# Tuning a nanobody against a DUF3127 protein

The target is a DUF3127 domain-containing protein from Oscillospiraceae.

Target sequence: MKVIGFRKSSFKGDDGQTVSGVNLFLTEKCEKGEGQSCDRVYITDQRLTACGYTPKIGDEVKLEYNRYGKCSGVRLAKF

Starting nanobody, numbered sequentially along the chain: QVQLQESGGGLVQPGGSLRLSCAASGSISSIFFMGWYRQVPGKERELVATIFDDGQPNFADSARGRFTISRGNAKNTVYLQMNNLKPEDTAVYYCWSLEYGGYFPMTWGQGTQVTVSS

Here is the predicted structure of the unmutated complex.
């Protein structure tokens, strides 16, 4: 998936603590005339730090998910 | 349906500056974010910068620190301010937009030529 944008997003968690992270905006391979959706995926700053990914537009990435279906990691796609 | 029109390209010396404009018209209330690609002949288009409807920007490494992106008062115009231009920045620059909840293809403009040469 290609990163076409990202935006910081924060909210209060159940315990009142601020949860900070990033909404990644992703698309599959940019192709003319195809109805490919733009997906939004949220990942916390803590998880970005843990996986060593810094969001950058133009990156090809793979997403990792935990047992709860939440994005737990992002890494650059292997070539 | 959204239509995009780029302007502001031209010939500039290395180290110079240009300001590109992109005016959107038509059904513009649904535009979620806009951005710029550039293309050197024979190469794939490269993402340069994006800006969200709230003004938050992103930049590719090639643009970071040299380019800025902003939206006009009515949020239907986007500007790319390019400073300290290098020969490597020579390309056709395309504006694009993506509607909220939208699909590809994104709406694209016709492009504006930027040439950086002594």
């Amino acid at each position: 998936m290609k990163v076409i944008g990202f935006r910081k997003s924060s909210f209060k968690g159940d315990d009142g603590q601020t949860v900070s992270g990033v909404n990644l905006f992703l698309t599959e391979k940019c192709e003319k005339g195809e109805g490919q959706s733009c997906d939004r995926v949220y990942i916390t700053d803590q998880r970005l730090t843990a996986c060593g990914y810094t969001p950058k537009i133009g990156d090809e990435v793979k997403l990792e998910y935990n047992r709860y279906g939440k994005c737990s990691g992002v890494r650059l796609a292997k070539f | 349906q959204v239509q995009l029109q780029e302007s502001g390209g031209g010939l500039v010396q290395p180290g110079g500056s240009l300001r590109l404009s992109c005016a959107a018209s038509g059904s513009i209330s649904s535009i979620f974010f806009m951005g710029w690609y550039r293309q050197v002949p024979g190469k794939e288009r490269e993402l340069v910068a994006t800006i969200f409807d709230d003004g938050q920007p992103n930049f590719a490494d090639s643009a970071r620190g040299r380019f800025t992106i902003s939206r006009g008062n009515a949020k239907n115009t986007v500007y790319l301010q390019m400073n300290n231009l290098k020969p490597e920045d020579t390309a056709v620059y395309y504006c694009w937009s993506l509607e909220y909840g939208g699909y590809f293809p994104m709406t694209w403009g016709q492009g504006t030529q930027v040439t950086v040469s002594s």

Every structure and every change in binding here comes from computation, not measurement.

## Trial 1: P105T

Problem: In the binder's CDR3 loop, P105 only grazes target E34. What does threonine do here?

Solution: Predicted affinity is about the same, so the starting design remains the current lead. T105 brushes target Q36, while binder W96 gains target I4 and binder Y103 loses target S37.

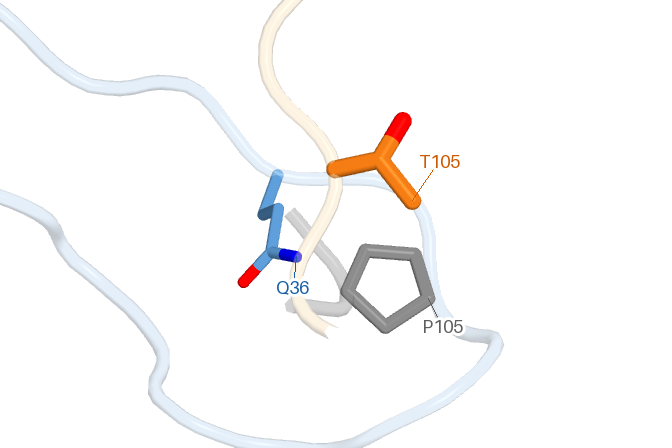
P105T near target Q36, with the old binder overlaid on the new pose (old side chain gray, new orange, target blue). In every panel, a dashed line is a polar contact in that particular model; the text follows the consensus of the predictions, so the two can differ.

## Trial 2: F52N

Problem: F52 in CDR2 lies against target G5, F6, R7 and F25. How does asparagine compare?

Solution: It ranks far lower and cannot be placed reliably on the target. A small polar group probably cannot replace the ring's broad contact with these strands.

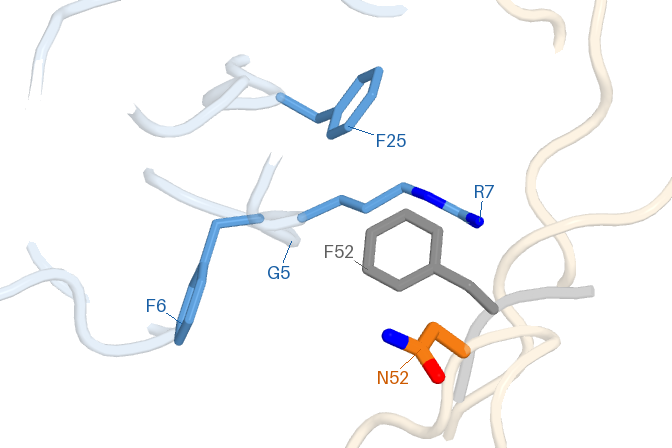
F52N with target G5, F6, R7 and F25.

## Trial 3: Q56E

Problem: Q56 in CDR2 rests on target R7. What does a negative charge do?

Solution: The ranking hardly moves. E56 adds a salt bridge to that arginine, perhaps offset by the cost of pulling water off the charges.

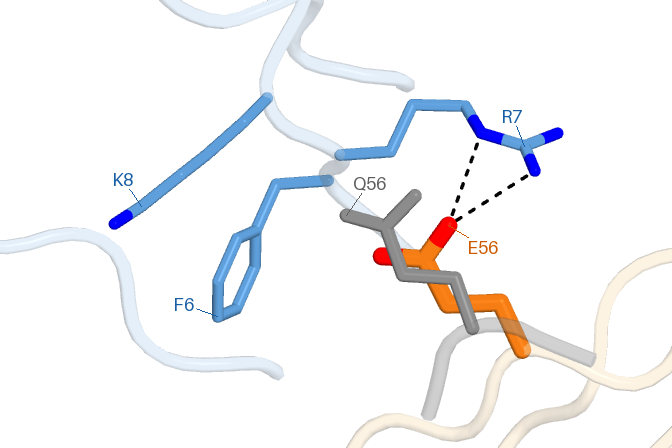
Q56E beside target F6, R7 and K8.

## Trial 4: Y103R

Problem: Y103 in CDR3 leans on target S37. What happens with arginine?

Solution: Predicted affinity holds level. R103 finds no lasting partner, suggesting that the tyrosine's contact contributes little.

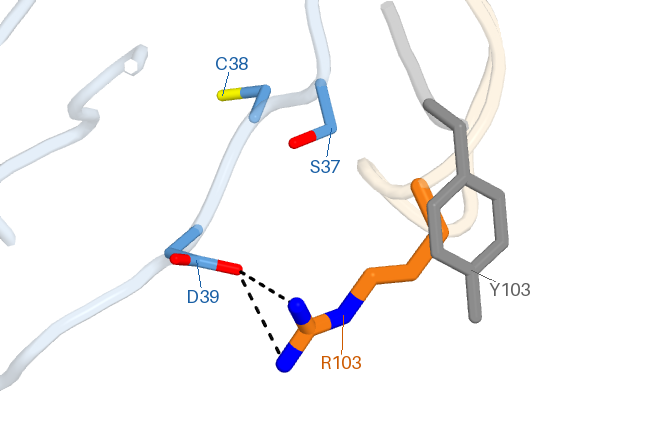
Y103R near target S37, C38 and D39, with the old binder overlaid on the new pose.

## Trial 5: L98V

Problem: L98 in CDR3 touches target C38. How does the shorter valine fare?

Solution: It ranks higher and becomes the current lead. V98 keeps the contact, and binder F104 gains a backbone hydrogen bond to the same cysteine. Binder L47 and W96 also reach target G58 and I4, respectively. The smaller side chain may let the surfaces settle closer.

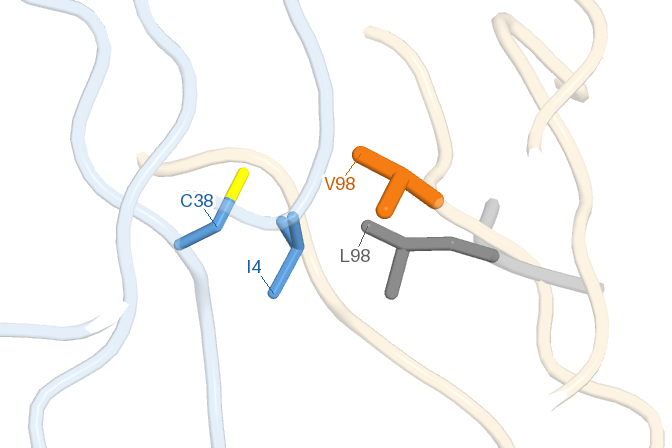
L98V with target I4 and C38.

## Trial 6: T50Y+F52W+W96L

Problem: In CDR2, T50 hydrogen-bonds to the backbone of target I4, and F52 covers target G5, F6, R7 and F25. W96 in CDR3 also meets that isoleucine. What if the first two grow and the third shrinks?

Solution: Predicted affinity is far lower, and no dependable binding pose emerges. The larger rings may crowd the target's strands, though the mutations cannot be judged separately.

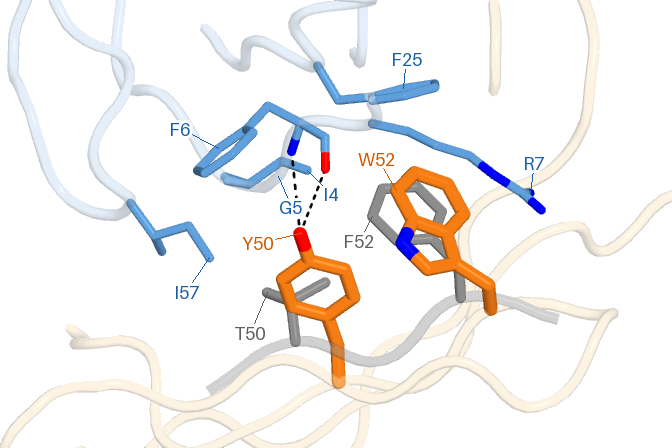
F52W and T50Y with target I4, G5, F6, R7, F25 and I57.

## Trial 7: P105M+M106N

Problem: In CDR3, P105 skims target Q36 and S37. Binder M106 contacts both, plus target I4, and pairs backbones with Q36. What follows from replacing both residues?

Solution: The variant ranks far lower, and its placement is uncertain. Losing methionine's nonpolar packing at 106 or proline's rigidity could be responsible.

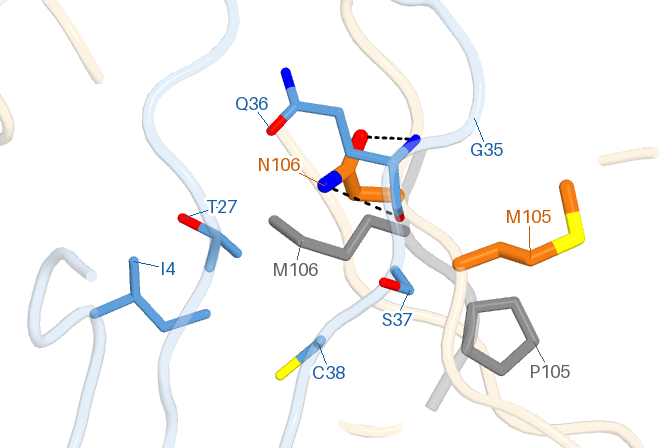
M106N and P105M near target I4, Q36, S37 and C38.

## Trial 8: Q56T+P57T+F104Y

Problem: In CDR2, Q56 touches target R7 and P57 has no regular partner. F104 in CDR3 lies against target C38 and R40, with a backbone bond to C38. What do two threonines and a tyrosine change?

Solution: Predicted affinity is higher, and all three mutations enter the current lead. The new residues make the same contacts as the old, leaving the gain unexplained.

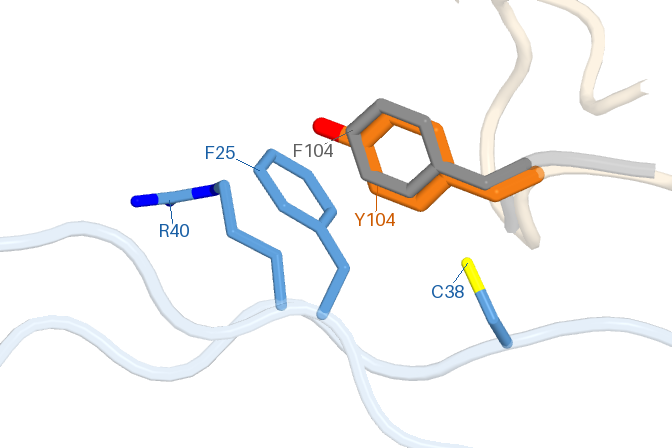
F104Y with target F25, C38 and R40.

## Trial 9: N58W

Problem: N58 in CDR2 sits against target F6 and I57 and hydrogen-bonds to the F6 backbone. How does tryptophan compare?

Solution: It ranks far lower, with no trustworthy pose. The large ring probably sacrifices the hydrogen bond and overfills the space.

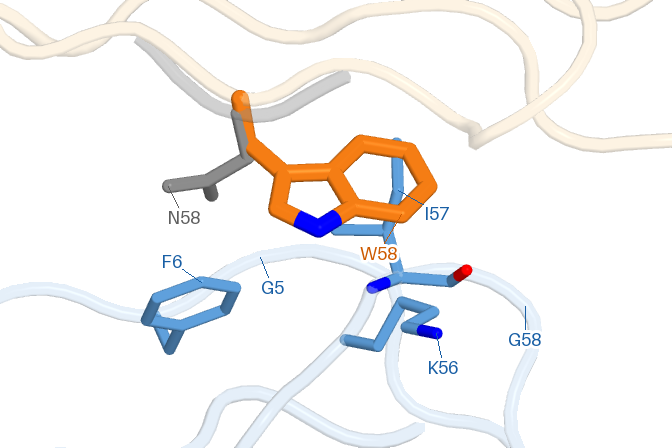
N58W overlaid on the earlier design's pose, near target F6, K56 and I57.

## Trial 10: F33M+G101R

Problem: F33 in CDR1 contacts target I4 and F25, while G101 in CDR3 has no stable contact. What do methionine and arginine bring?

Solution: The pair ranks higher and joins the current lead. M33 keeps both partners, and R101 finds none. Binder Y104 gains a hydrogen bond to target R40, although binder F32 and D54 lose packing against target R7, as does binder M106 against target Q36. Flexible methionine may fit this nonpolar patch better, but neither mutation is tested alone.

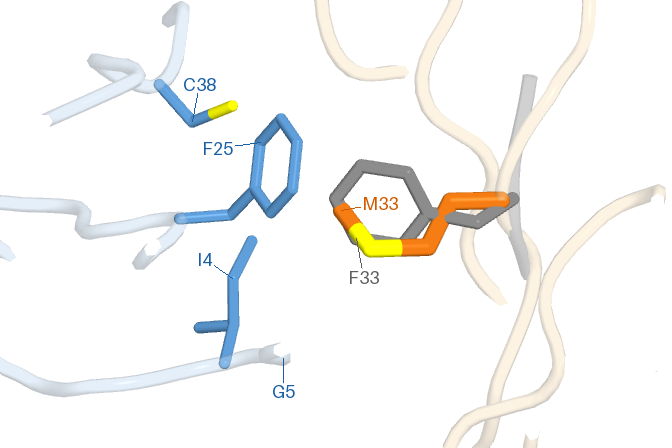
F33M with target I4, G5, F25 and C38.

## Trial 11: F32L+N58F+Y104W

Problem: F32 in CDR1 touches target F25, and binder N58 bonds to the backbone of target F6. Binder Y104 now spans target F25, C38 and R40. What happens when all three change?

Solution: Predicted affinity is lower. The three positions keep their packing partners, but the hydrogen bonds to target F6 and R40 disappear, as do contacts from binder L47 and T56 to target K2 and R7. Any of these losses could contribute.

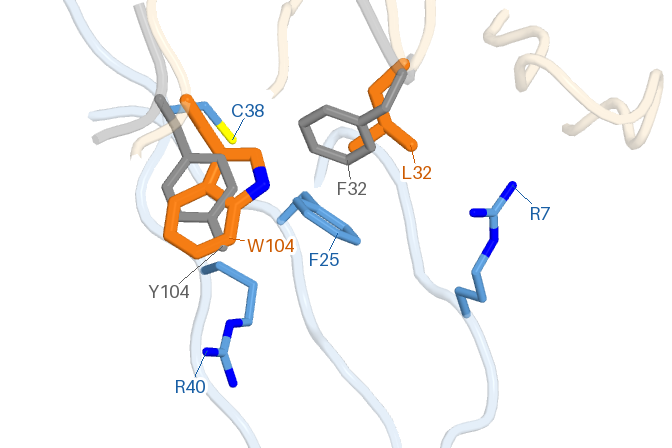
Y104W and F32L with target R7, F25, C38 and R40.

## Trial 12: Y104F

Problem: Binder Y104 hydrogen-bonds to target R40. Does its hydroxyl matter?

Solution: The ranking is essentially unchanged, and tyrosine stays. F104 loses that bond but retains the packing and the backbone bond to target C38. This makes the missing N58 bond a likelier culprit in trial 11.

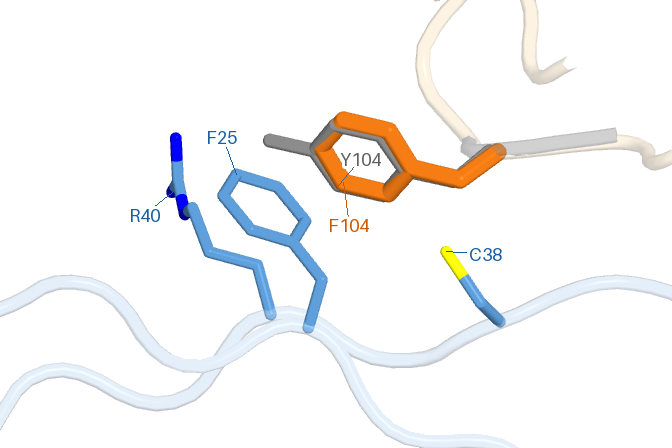
Y104F with target F25, C38 and R40.

## Trial 13: F52Y+F59P

Problem: In CDR2, F52 covers target G5, F6, R7 and F25, while F59 grazes target I57. How do tyrosine and proline fare?

Solution: Predicted affinity is far lower. Y52 bonds to the backbone of target F6 but packs only against R7, which binder T56 no longer touches. The hydroxyl may displace the ring, and proline may distort the binder's backbone.

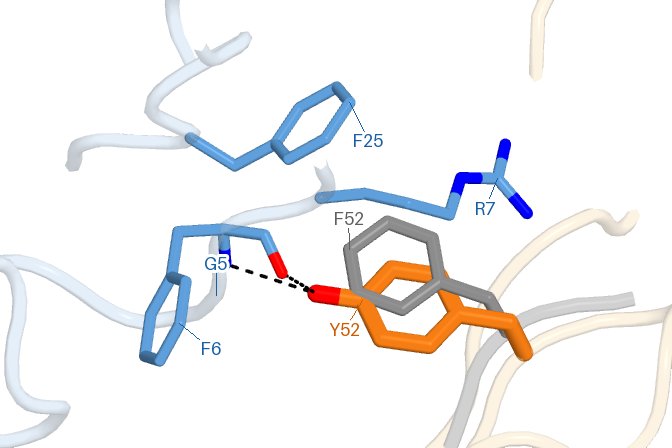
F52Y with target G5, F6, R7 and F25.

## Trial 14: F52V+F59T

Problem: What if the same binder residues, one covering the target's strands and one skimming its I57, become valine and threonine?

Solution: This design ranks far lower. V52 reaches only target R7, T59 remains marginal, and binder Y104 loses target F25. Valine seems too small for the patch, although the change at 59 may contribute.

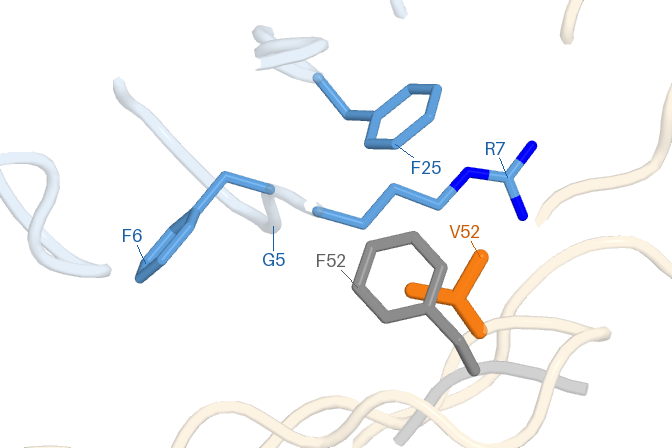
F52V with target G5, F6, R7 and F25.

## Trial 15: W96F+Y104V

Problem: In CDR3, W96 rests on target I4, and Y104 on target F25, C38 and R40. What do smaller side chains do?

Solution: The result is lower predicted affinity. F96 scarcely reaches target I4, and binder T50 loses its bond there. V104 keeps only target C38, backbone bond included. Reduced coverage at either position is a plausible cause.

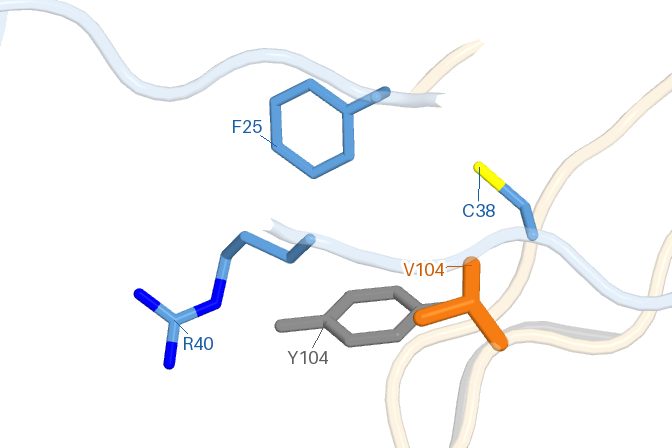
Y104V with target F25, C38 and R40.

## Trial 16: F59A+P105L+M106S

Problem: Binder F59 and P105 make only glancing contacts, whereas M106 lies against target I4, S37 and C38 and pairs backbones with target Q36. How does replacing all three turn out?

Solution: The variant ranks lower. S106 bonds to the backbone of target Q36 but loses the packing, A59 stays marginal, and L105 has no regular partner. Binder L47 and T50 also lose contacts. Together with trial 7, this suggests that methionine's bulk matters, though P105 changes both times.

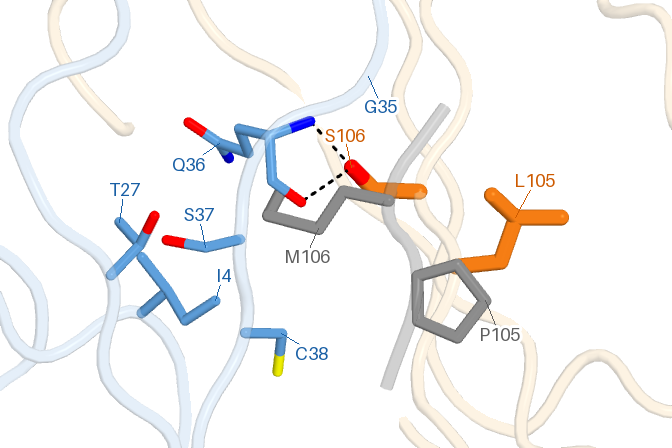
M106S and P105L near target I4, Q36, S37 and C38.

## Trial 17: D53S+Y104F

Problem: D53 in CDR2 forms a salt bridge with target R7, and binder Y104 hydrogen-bonds to target R40. What do serine and phenylalanine do together?

Solution: Predicted affinity is little changed, though both interactions disappear. Binder D54, which also pairs with target R7, may make D53 dispensable.

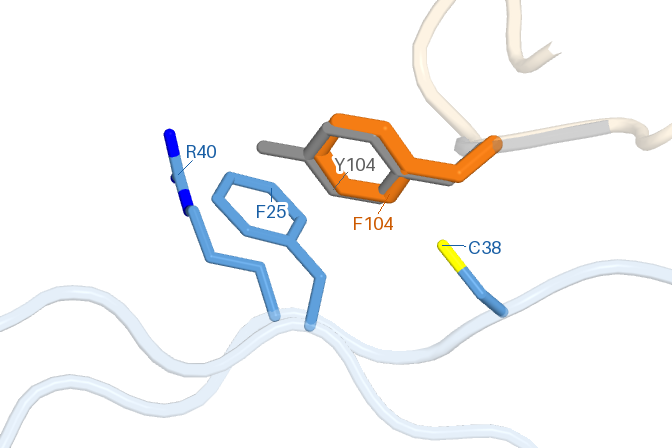
Y104F beside target F25, C38 and R40.

## Trial 18: F32I+T57R

Problem: F32 in CDR1 touches target F25, and T57 in CDR2 has no steady partner. How do isoleucine and arginine compare?

Solution: They rank about level with the current lead, which stays. I32 keeps the contact and R57 remains unengaged, so an aromatic ring seems unnecessary at 32.

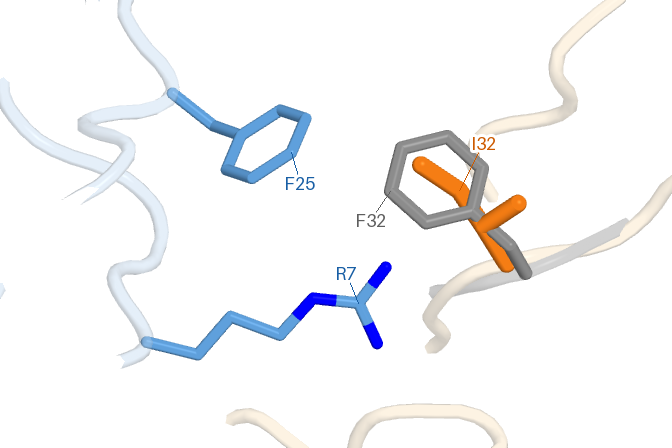
F32I with target R7 and F25.

## What this target wants

The best design carries F33M+Q56T+P57T+L98V+G101R+F104Y. Its predicted affinity is far higher than the starting design's, and its interface is modelled with confidence.

Final sequence: QVQLQESGGGLVQPGGSLRLSCAASGSISSIFMMGWYRQVPGKERELVATIFDDGTTNFADSARGRFTISRGNAKNTVYLQMNNLKPEDTAVYYCWSVEYRGYYPMTWGQGTQVTVSS

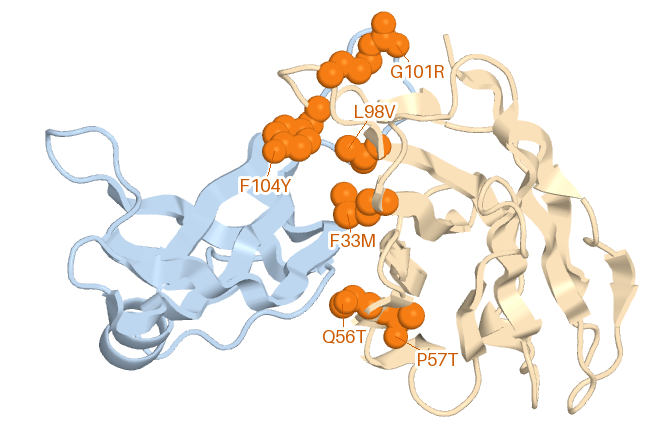
The final complex, with the target pale blue, the binder pale orange and mutated side chains as orange spheres.

The predictions favor nonpolar coverage of target I4, F25 and C38, supported by hydrogen bonds to the target's backbone. In CDR2, they favor phenylalanine at 52 and small hydrogen-bonding residues at 50 and 58. In CDR3, they favor compact valine at 98, tyrosine or phenylalanine at 104, and probably W96 and M106. In CDR1, nonpolar side chains at 32 and 33 appear to suit target F25. The framework joins the modelled interface too, including L47 against target I4, D61 paired with target K56, and W108 against target E31, K32 and Q36.

Adding or removing a salt bridge to target R7, or removing the hydrogen bond to target R40, makes little predicted difference. The predictions argue against replacing binder F52 or putting a bulky ring at 58, and more tentatively against shrinking 96 and 104 together or placing a small polar residue at 106.